Engineer: How does a small protein cover a hydrophobic patch bordered by charged side chains while also satisfying the backbone hydrogen bonds of a strand edge? That is the problem at this site on excinuclease ABC subunit C from Hyphomicrobiales.

The target, possibly one domain of that protein, is: MWYVYFLQLANGSIYVGSTNDLHRRFGAHQRGQVISNKPYLPVTVKSYMAVPTERQARELERYFKSGSGKVFAKKRLCSDRDQNP

The starting minibinder, 66 residues long, is: QVEVEVEVEQEGGEEITEEEEETFRKIARVLARADKKNKKKKIIARLYIFSGKRVRPFRITVTISQ

Here is the predicted structure of the unmutated complex.
Amino acid sequence: MWYVYFLQLANGSIYVGSTNDLHRRFGAHQRGQVISNKPYLPVTVKSYMAVPTERQARELERYFKSGSGKVFAKKRLCSDRDQNP
Amino acid sequence: QVEVEVEVEQEGGEEITEEEEETFRKIARVLARADKKNKKKKIIARLYIFSGKRVRPFRITVTISQ
């Protein structure tokens, strides 16, 4: 089982990643072991997907790292629904 | 030609909004592109969205024909 996850960084930016071990990967983020995100701790998990294959996970990651995919993810996968109008 | 059918179920029994359906259809189209060579394929993906302290689980079933 592969996962695609969406984090909100402390600066408000969205990080998209993929892994086959979600617990280990999230722990690495929290401990500052992911260099690109270390300056922007703490991070919050906003959503994640579970998909059957690595190829599917990497294609999702590729899309959501694109310019339009990031806008989509921030709006739809990383917002608090309790306050949406 | 590839035909994609999408079925989404919120596993907590909540209604799915039009905006959520649009979101899930986009996810489904990305999943369908990941393996275009299969003639028939059913993909089951799960999406978990955190809202405050609550998690909302969704099951997305993508059926690809041709």
């Amino acid at each position: 089982m592969w996962y695609v996850y969406f984090l909100q960084l402390a600066n408000g930016s969205i990080y998209v990643g993929s892994t086959n071990d979600l617990h280990r990967r999230f722990g690495a983020h929290q401990r500052g072991q992911v260099i690109s995100n270390k300056p922007y701790l703490p991070v919050t998990v906003k959503s994640y997907m579970a998909v059957p294959t690595e190829r599917q996970a990497r294609e999702l990651e590729r899309y959501f790292k694109s310019g339009s995919g990031k806008v989509f993810a921030k709006k739809r996968l990383c917002s608090d629904r309790d306050q949406n109008p | 030609q590839v035909e994609v059918e999408v079925e989404v179920e919120q596993e907590g029994g909540e209604e799915i909004t039009e905006e959520e359906e649009e979101t899930f259809r986009k996810i489904a189209r990305v999943l369908a592109r990941a393996d275009k060579k299969n003639k028939k394929k059913k993909i089951i993906a799960r999406l978990y969205i955190f809202s405050g302290k609550r998690v909302r689980p969704f099951r997305i079933t993508v059926t690809i024909s041709q």

Analyst: The structures and binding effects are computed, not measured, and could be mistaken. The binder's first helix lies across the target's helices, placing binder V30 against target E59, L60 and Y63, while binder E19 and E22 form salt bridges to target R76. Along the binder's second strand, R46, Y48 and F50 make backbone hydrogen bonds with the target's A50, Y48 and K46, respectively.

Engineer: Is a variant of the binder with I27V+Y48N going to bind the target worse?

Analyst: Yes, it is predicted to bind worse. In the helix, V27 keeps target M49 and adds target F64. In the strand, N48 stays paired with target Y48 and gains another hydrogen bond to it. Losing the binder's aromatic ring may outweigh those gains, but the mutations cannot be separated. Neither is kept.

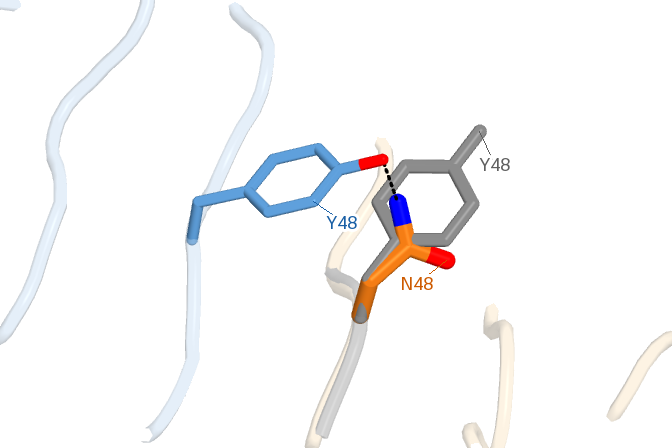
Binder mutation Y48N beside target Y48, with the old side chain gray, the new one orange and the target blue. Here and below, any dashes link polar atoms that lie close in one sampled model; the text follows the consensus of the predictions, so the two can differ.

Engineer: If we swap in V30N+A45I, does the binder hold onto the target any differently?

Analyst: Yes, its modelled hold weakens. N30 retains target Y63 but lets go of E59 and L60, plausibly because a polar amide suits that leucine poorly. Strand residue I45 settles against target V51, but elsewhere binder E22 loses its salt bridge and binder A34 loses target Q56.

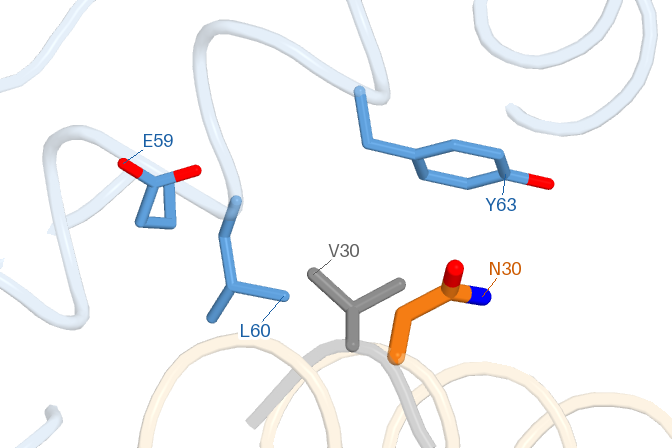
Binder mutation V30N with target E59, L60 and Y63.

Engineer: Could you help me understand how A34K+A45S affects recognition?

Analyst: Predicted recognition suffers badly, and the binder sits differently. Helix residue A34 nestles against target R55, Q56 and E59, whereas lysine meets target T53 instead. S45 loses alanine's faint contacts with target A50 and V51. A long, positive side chain may fit poorly beside the target's arginine.

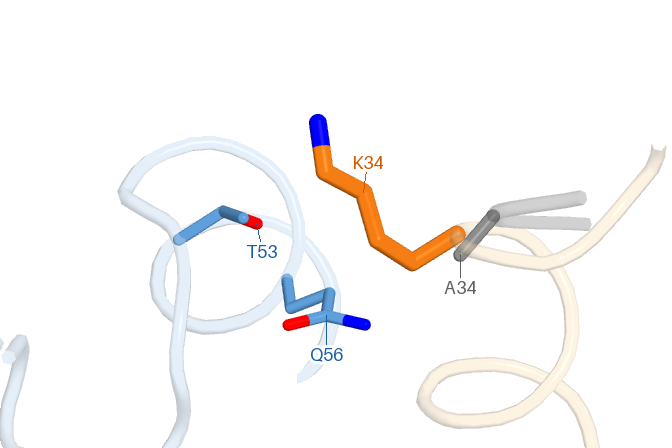
Binder mutation A34K with target T53 and Q56, the old binder overlaid on the new pose.

Engineer: Suppose R33F+D35N+R46I were present. Would this become a poorer binder?

Analyst: Yes, a poorer one is expected. In the helix, F33 only grazes target E59, as arginine does, while N35 gains hydrogen bonds to target R55 and Q56. I46 preserves the backbone bond to target A50. However, binder V30 loses target E59 and binder A34 loses target Q56, suggesting a less snug helix.

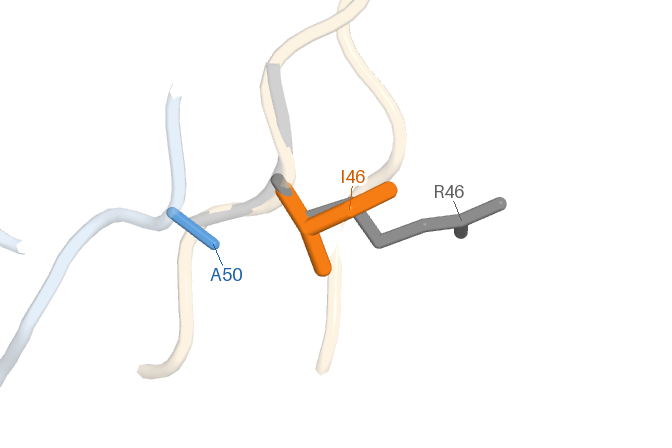
Binder mutation R46I with target A50.

Engineer: Describe the change in predicted affinity from E22L+S51P.

Analyst: Predicted affinity falls. Leucine cannot replace the salt bridge from binder E22 to target R76 and finds no steady partner. Serine at binder position 51 brushes target R81, and proline brushes S79 as well. Either the lost charge pair or proline's constraint on the strand could be responsible.

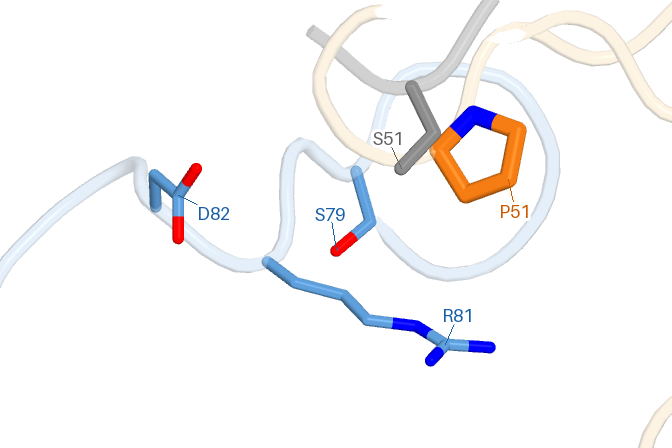
Binder mutation S51P with target S79, R81 and D82.

Engineer: Explain briefly how D35M+S51N changes binding.

Analyst: It sharply erodes predicted binding. M35 gives up aspartate's light touch on target R55, and N51 skims target S79 and D80 instead of R81. Binder I43 gains target Q56, but binder V30 and L47 lose target E59 and L77, respectively. The mutated residues' own contacts hardly explain so large a drop.

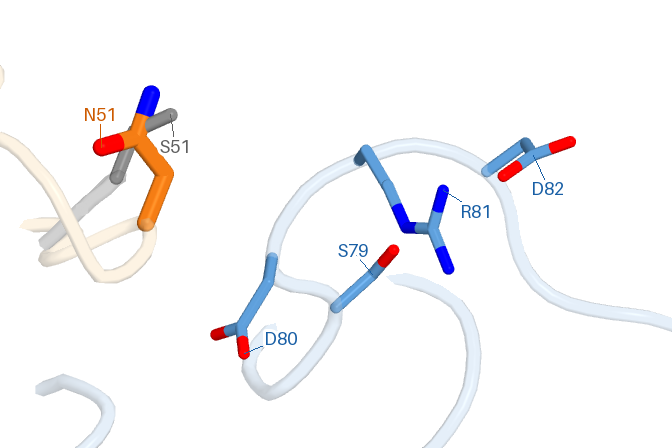
Binder mutation S51N with target S79, D80, R81 and D82.

Engineer: Is the K26F+A34N variant going to bind worse?

Analyst: Yes, worse in the prediction. Helix residue K26 lies against target Y63 and F72, but phenylalanine keeps only Y63. N34 retains target E59 while losing R55 and Q56, and binder L47 parts from target L77. The bulkier side chains may keep the helix from seating closely, so the starting sequence remains the best design so far.

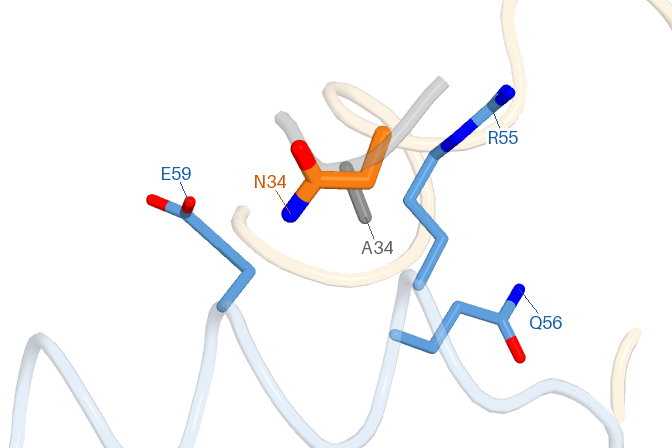
Binder mutation A34N with target R55, Q56 and E59.

Engineer: If we swap in K26L+L47V, does the hold change?

Analyst: Yes, it is predicted to hold on better. L26 keeps target Y63 and F72 and adds F64; an uncharged, branched side chain plausibly suits this aromatic cluster. In the strand, the shorter V47 keeps target M49 but loses L77, which binder T23 now reaches. The mutations share the credit, and both carry forward into the best design so far.

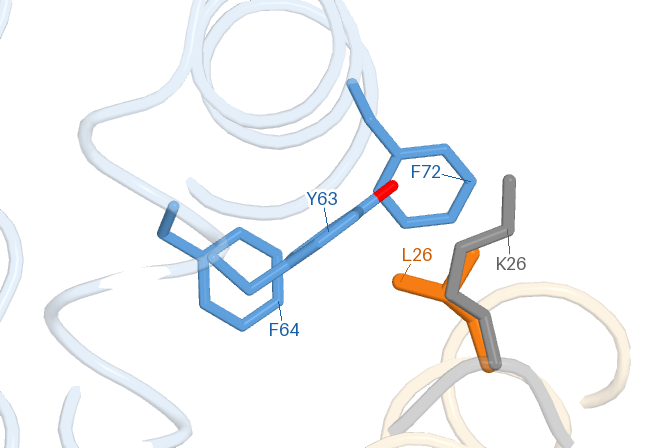
Binder mutation K26L with target Y63, F64 and F72.

Engineer: What does E19D+I43V do to recognition, relative to that design?

Analyst: Computed recognition looks essentially the same. In the helix, D19 still rests against target R76 and forms a salt bridge that E19 lacks in this background. Strand residue V43 firms up a marginal contact with target P52. Both mutations conserve side-chain chemistry, and neither is kept.

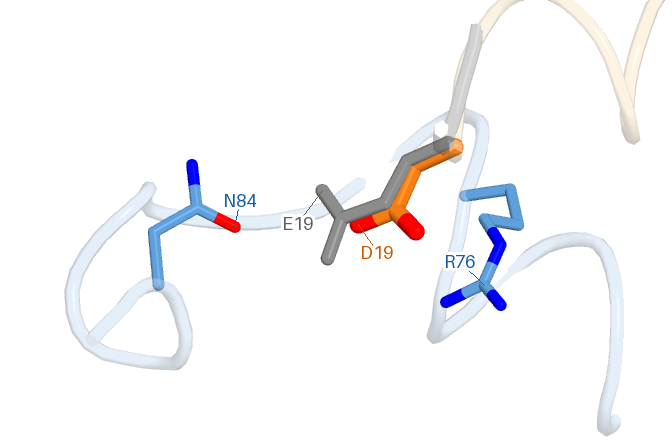
Binder mutation E19D with target R76 and N84.

Engineer: Suppose E20Q+V30I+R46Y were present. Would the binder be poorer?

Analyst: No, it is predicted to be better. I30 meets target E59, L60 and Y63 as valine does, and its extra carbon may fill the space more fully. Y46 keeps the backbone bond to target A50 and now also lies against target M1 and A50. Binder position 20 has no steady contact either way. Although binder L26 loses target F64 and binder F50 loses target S47, all three mutations join the best design so far, their separate contributions unresolved.

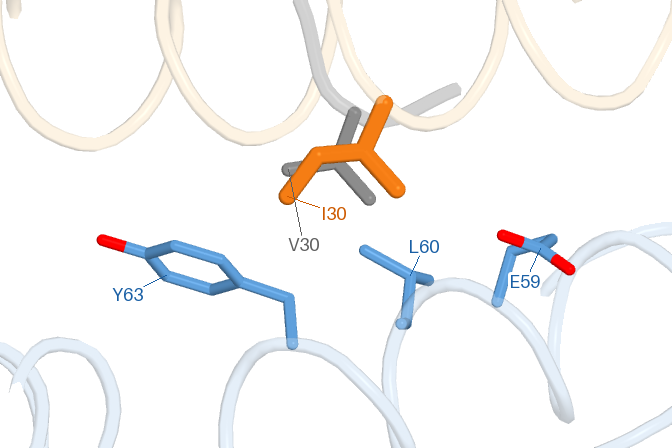
Binder mutation V30I with target E59, L60 and Y63.

Engineer: How does predicted affinity respond to Q10N+K37H+K42R?

Analyst: Predicted affinity holds steady. Binder positions 10, in a loop, and 42, in the second strand, have no lasting target contact before or after. In the helix, H37 gives up only a glancing contact with target R55. None of these carries forward.

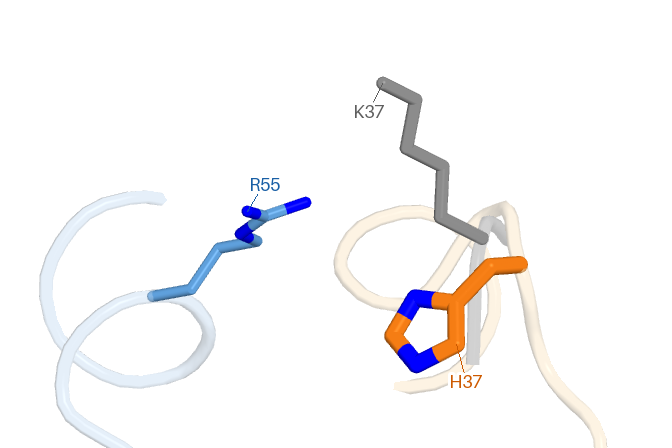
Binder mutation K37H with target R55.

Engineer: How does E19Q+I30R+V47E change binding?

Analyst: It severely erodes modelled binding, and the binder shifts. Q19 loses a backbone hydrogen bond and most of its contact with target R76. R30 keeps target Y63 but not E59 or L60, and E47 scarcely reaches target M49. Binder I27 picks up target L60 and F64, while other helix contacts with target Y63 and Q56 disappear. Placing charges against hydrophobic surface is a likely cost, since they must shed water.

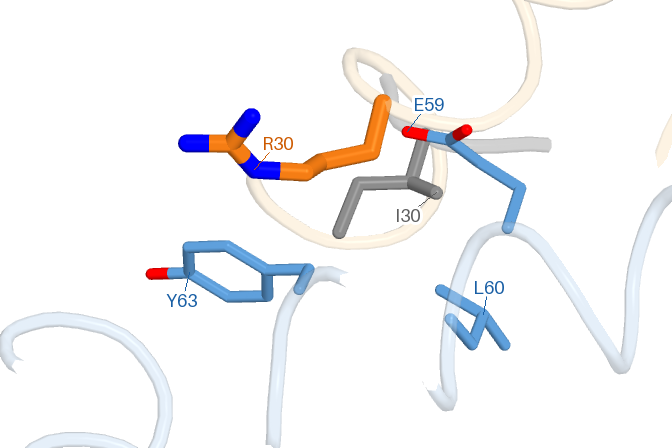
Binder mutation I30R with target E59, L60 and Y63.

Engineer: Is the A34I+V47I variant going to bind worse?

Analyst: Yes, weaker binding is expected. I34 still meets target R55, Q56 and E59 but lacks the backbone hydrogen bond to R55 that alanine makes in the best design so far. I47 only brushes target M49, and binder I30 and I43 lose target E59 and P52, respectively. The added bulk may push neighbours out of place.

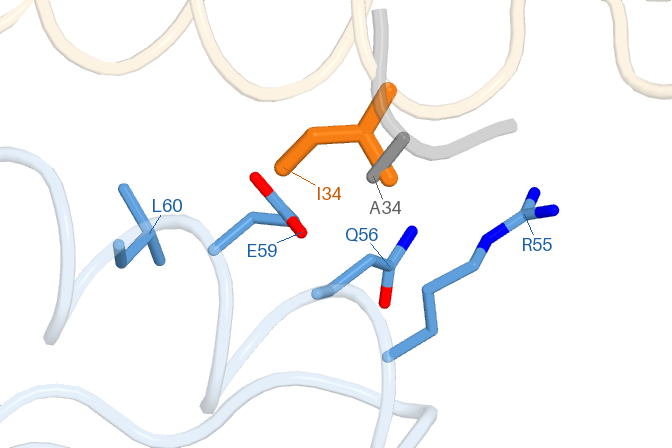
Binder mutation A34I with target R55, Q56, E59 and L60.

Engineer: With K37H+K41A swapped in, does the binder hold on any differently?

Analyst: Not really; the predicted hold is as before. H37 grazes target R55 much as lysine does, and binder loop position 41 has no steady partner with either side chain. These lysines appear to contribute little at the interface, and the best design so far stands.

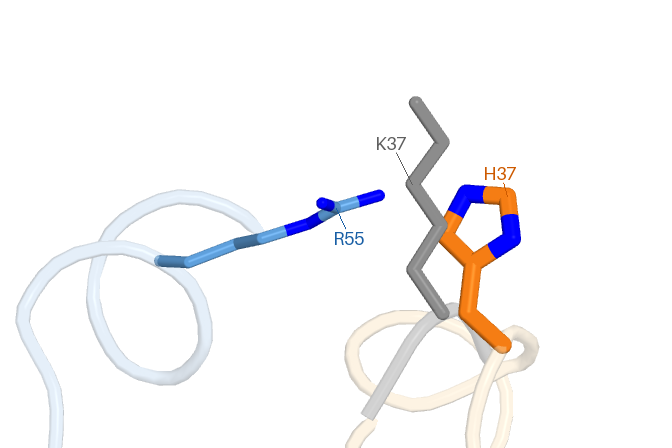
Binder mutation K37H beside target R55.

Engineer: I wonder how L26F+I44A+Y48F affects recognition.

Analyst: Predicted recognition suffers greatly. F26 still meets target Y63 and F72, strand position 44 stays marginal to target P52, and F48 keeps both its contact and its backbone pairing with target Y48. Binder T23 loses target L77, while binder E19 gains a salt bridge to target R76. Such modest contact changes do not explain the size of the loss.

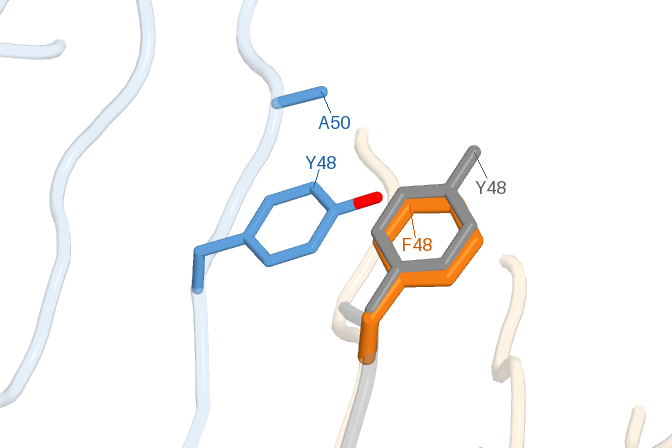
Binder mutation Y48F with target Y48 and A50.

Engineer: Would A45M+Y46L make this a poorer binder?

Analyst: Yes, a far poorer one, as modelled. M45 makes fuller contact with target V51 than alanine does. L46 keeps the backbone bond but loses tyrosine's fit against target M1 and A50. Binder E22 and T23 also lose the salt bridge to target R76 and the contact with target L77, respectively. These losses may outweigh new links from binder E19, I49 and S51 to target R76, S47 and R81.

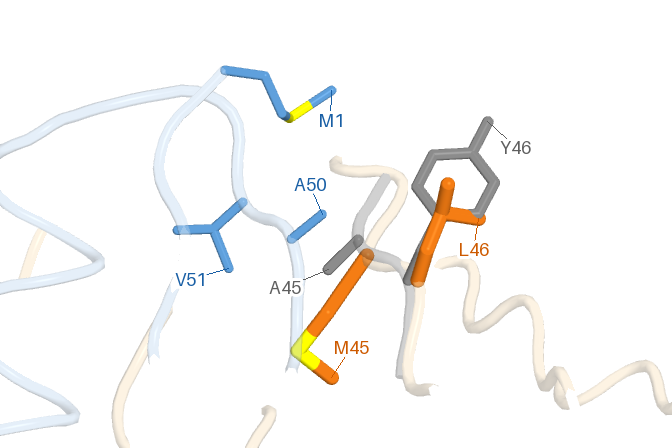
Binder mutations A45M+Y46L with target M1, A50 and V51.

Engineer: Describe what E22I+I27W+I30V does to predicted affinity.

Analyst: Predicted affinity falls steeply. I22 forfeits the salt bridge to target R76, and V30 keeps target L60 and Y63 but loses E59. W27 reaches target F64 as well as M49, yet binder L26 loses target Y63, perhaps because the large ring displaces the helix. No one mutation can be singled out.

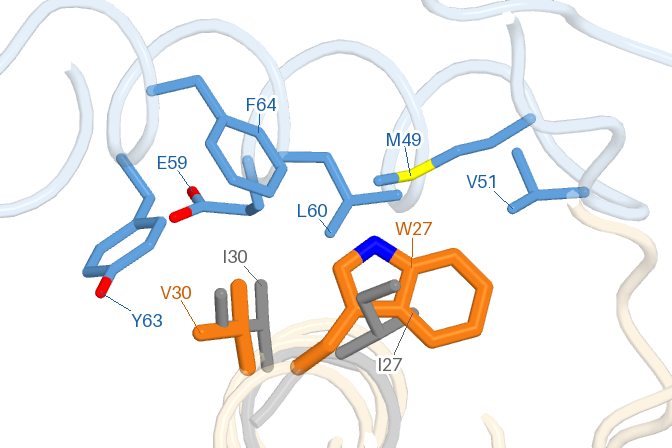
Binder mutations I27W+I30V with target M49, V51, E59, L60, Y63 and F64.

Engineer: Briefly, how does V47L+T61I change binding?

Analyst: It leaves predicted binding about as is, so neither mutation is kept. L47 adds target L77 to M49, while position 61, in the binder's third strand, stays out of steady contact. Binder L26 regains target F64 and binder S51 hydrogen-bonds to target D82, but binder T23 loses target R76. Leucine and valine seem similarly acceptable at 47, hinting that K26L drives the earlier gain from K26L+L47V.

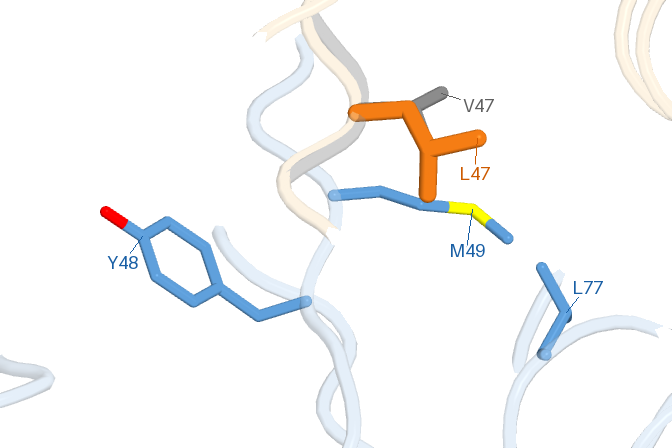
Binder mutation V47L with target Y48, M49 and L77.

Engineer: Which design comes out best overall?

Analyst: The one carrying E20Q+K26L+V30I+R46Y+L47V. It is predicted to bind better than the start, and its interface is modelled with confidence.

Its sequence is: QVEVEVEVEQEGGEEITEEQEETFRLIARILARADKKNKKKKIIAYVYIFSGKRVRPFRITVTISQ

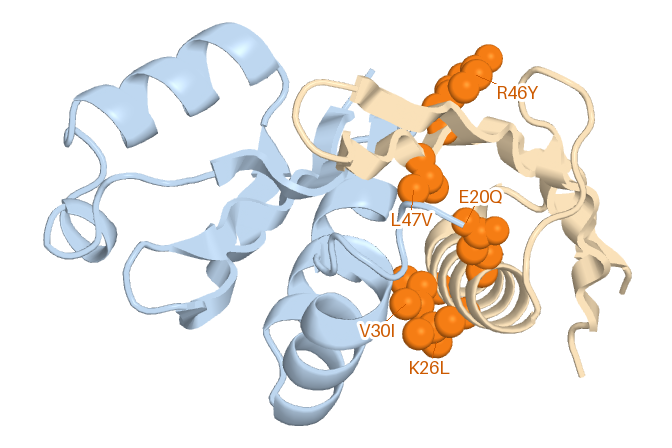
The whole final complex, with the target pale blue, the binder pale orange and side chains that differ from the start as orange spheres.

Engineer: What does this target want from a binder?

Analyst: The predictions favor a closely fitted helix beside a paired strand, though every variant combines mutations, so preferences at single positions are inferences. On the binder's helix, they favor medium aliphatic side chains: leucine at 26 against target Y63 and F72, isoleucine at 27 against target M49, and isoleucine at 30 with leucine at 31 around target L60. A small alanine suits binder position 34, beside target R55, Q56 and E59. Binder T23 covers target F72, R76 and L77, and binder E22 supplies a negative partner for that arginine.

Along the strand, the predictions favor backbone pairing through aromatic residues at binder positions 46, 48 and 50, with tyrosine at the first two, and valine or leucine at 47 against target M49. Binder positions 10, 37, 41, 42 and 61 appear tolerant, as do conservative mutations at 19 and 43.

In the binder, they disfavor polar or charged residues at 30, a negative charge at 47, added bulk at 34, phenylalanine at 26, tryptophan at 27 and a hydrophobic replacement for E22. An extra hydrogen bond or contact is no assurance of better predicted binding, especially when the helix loses its close fit elsewhere.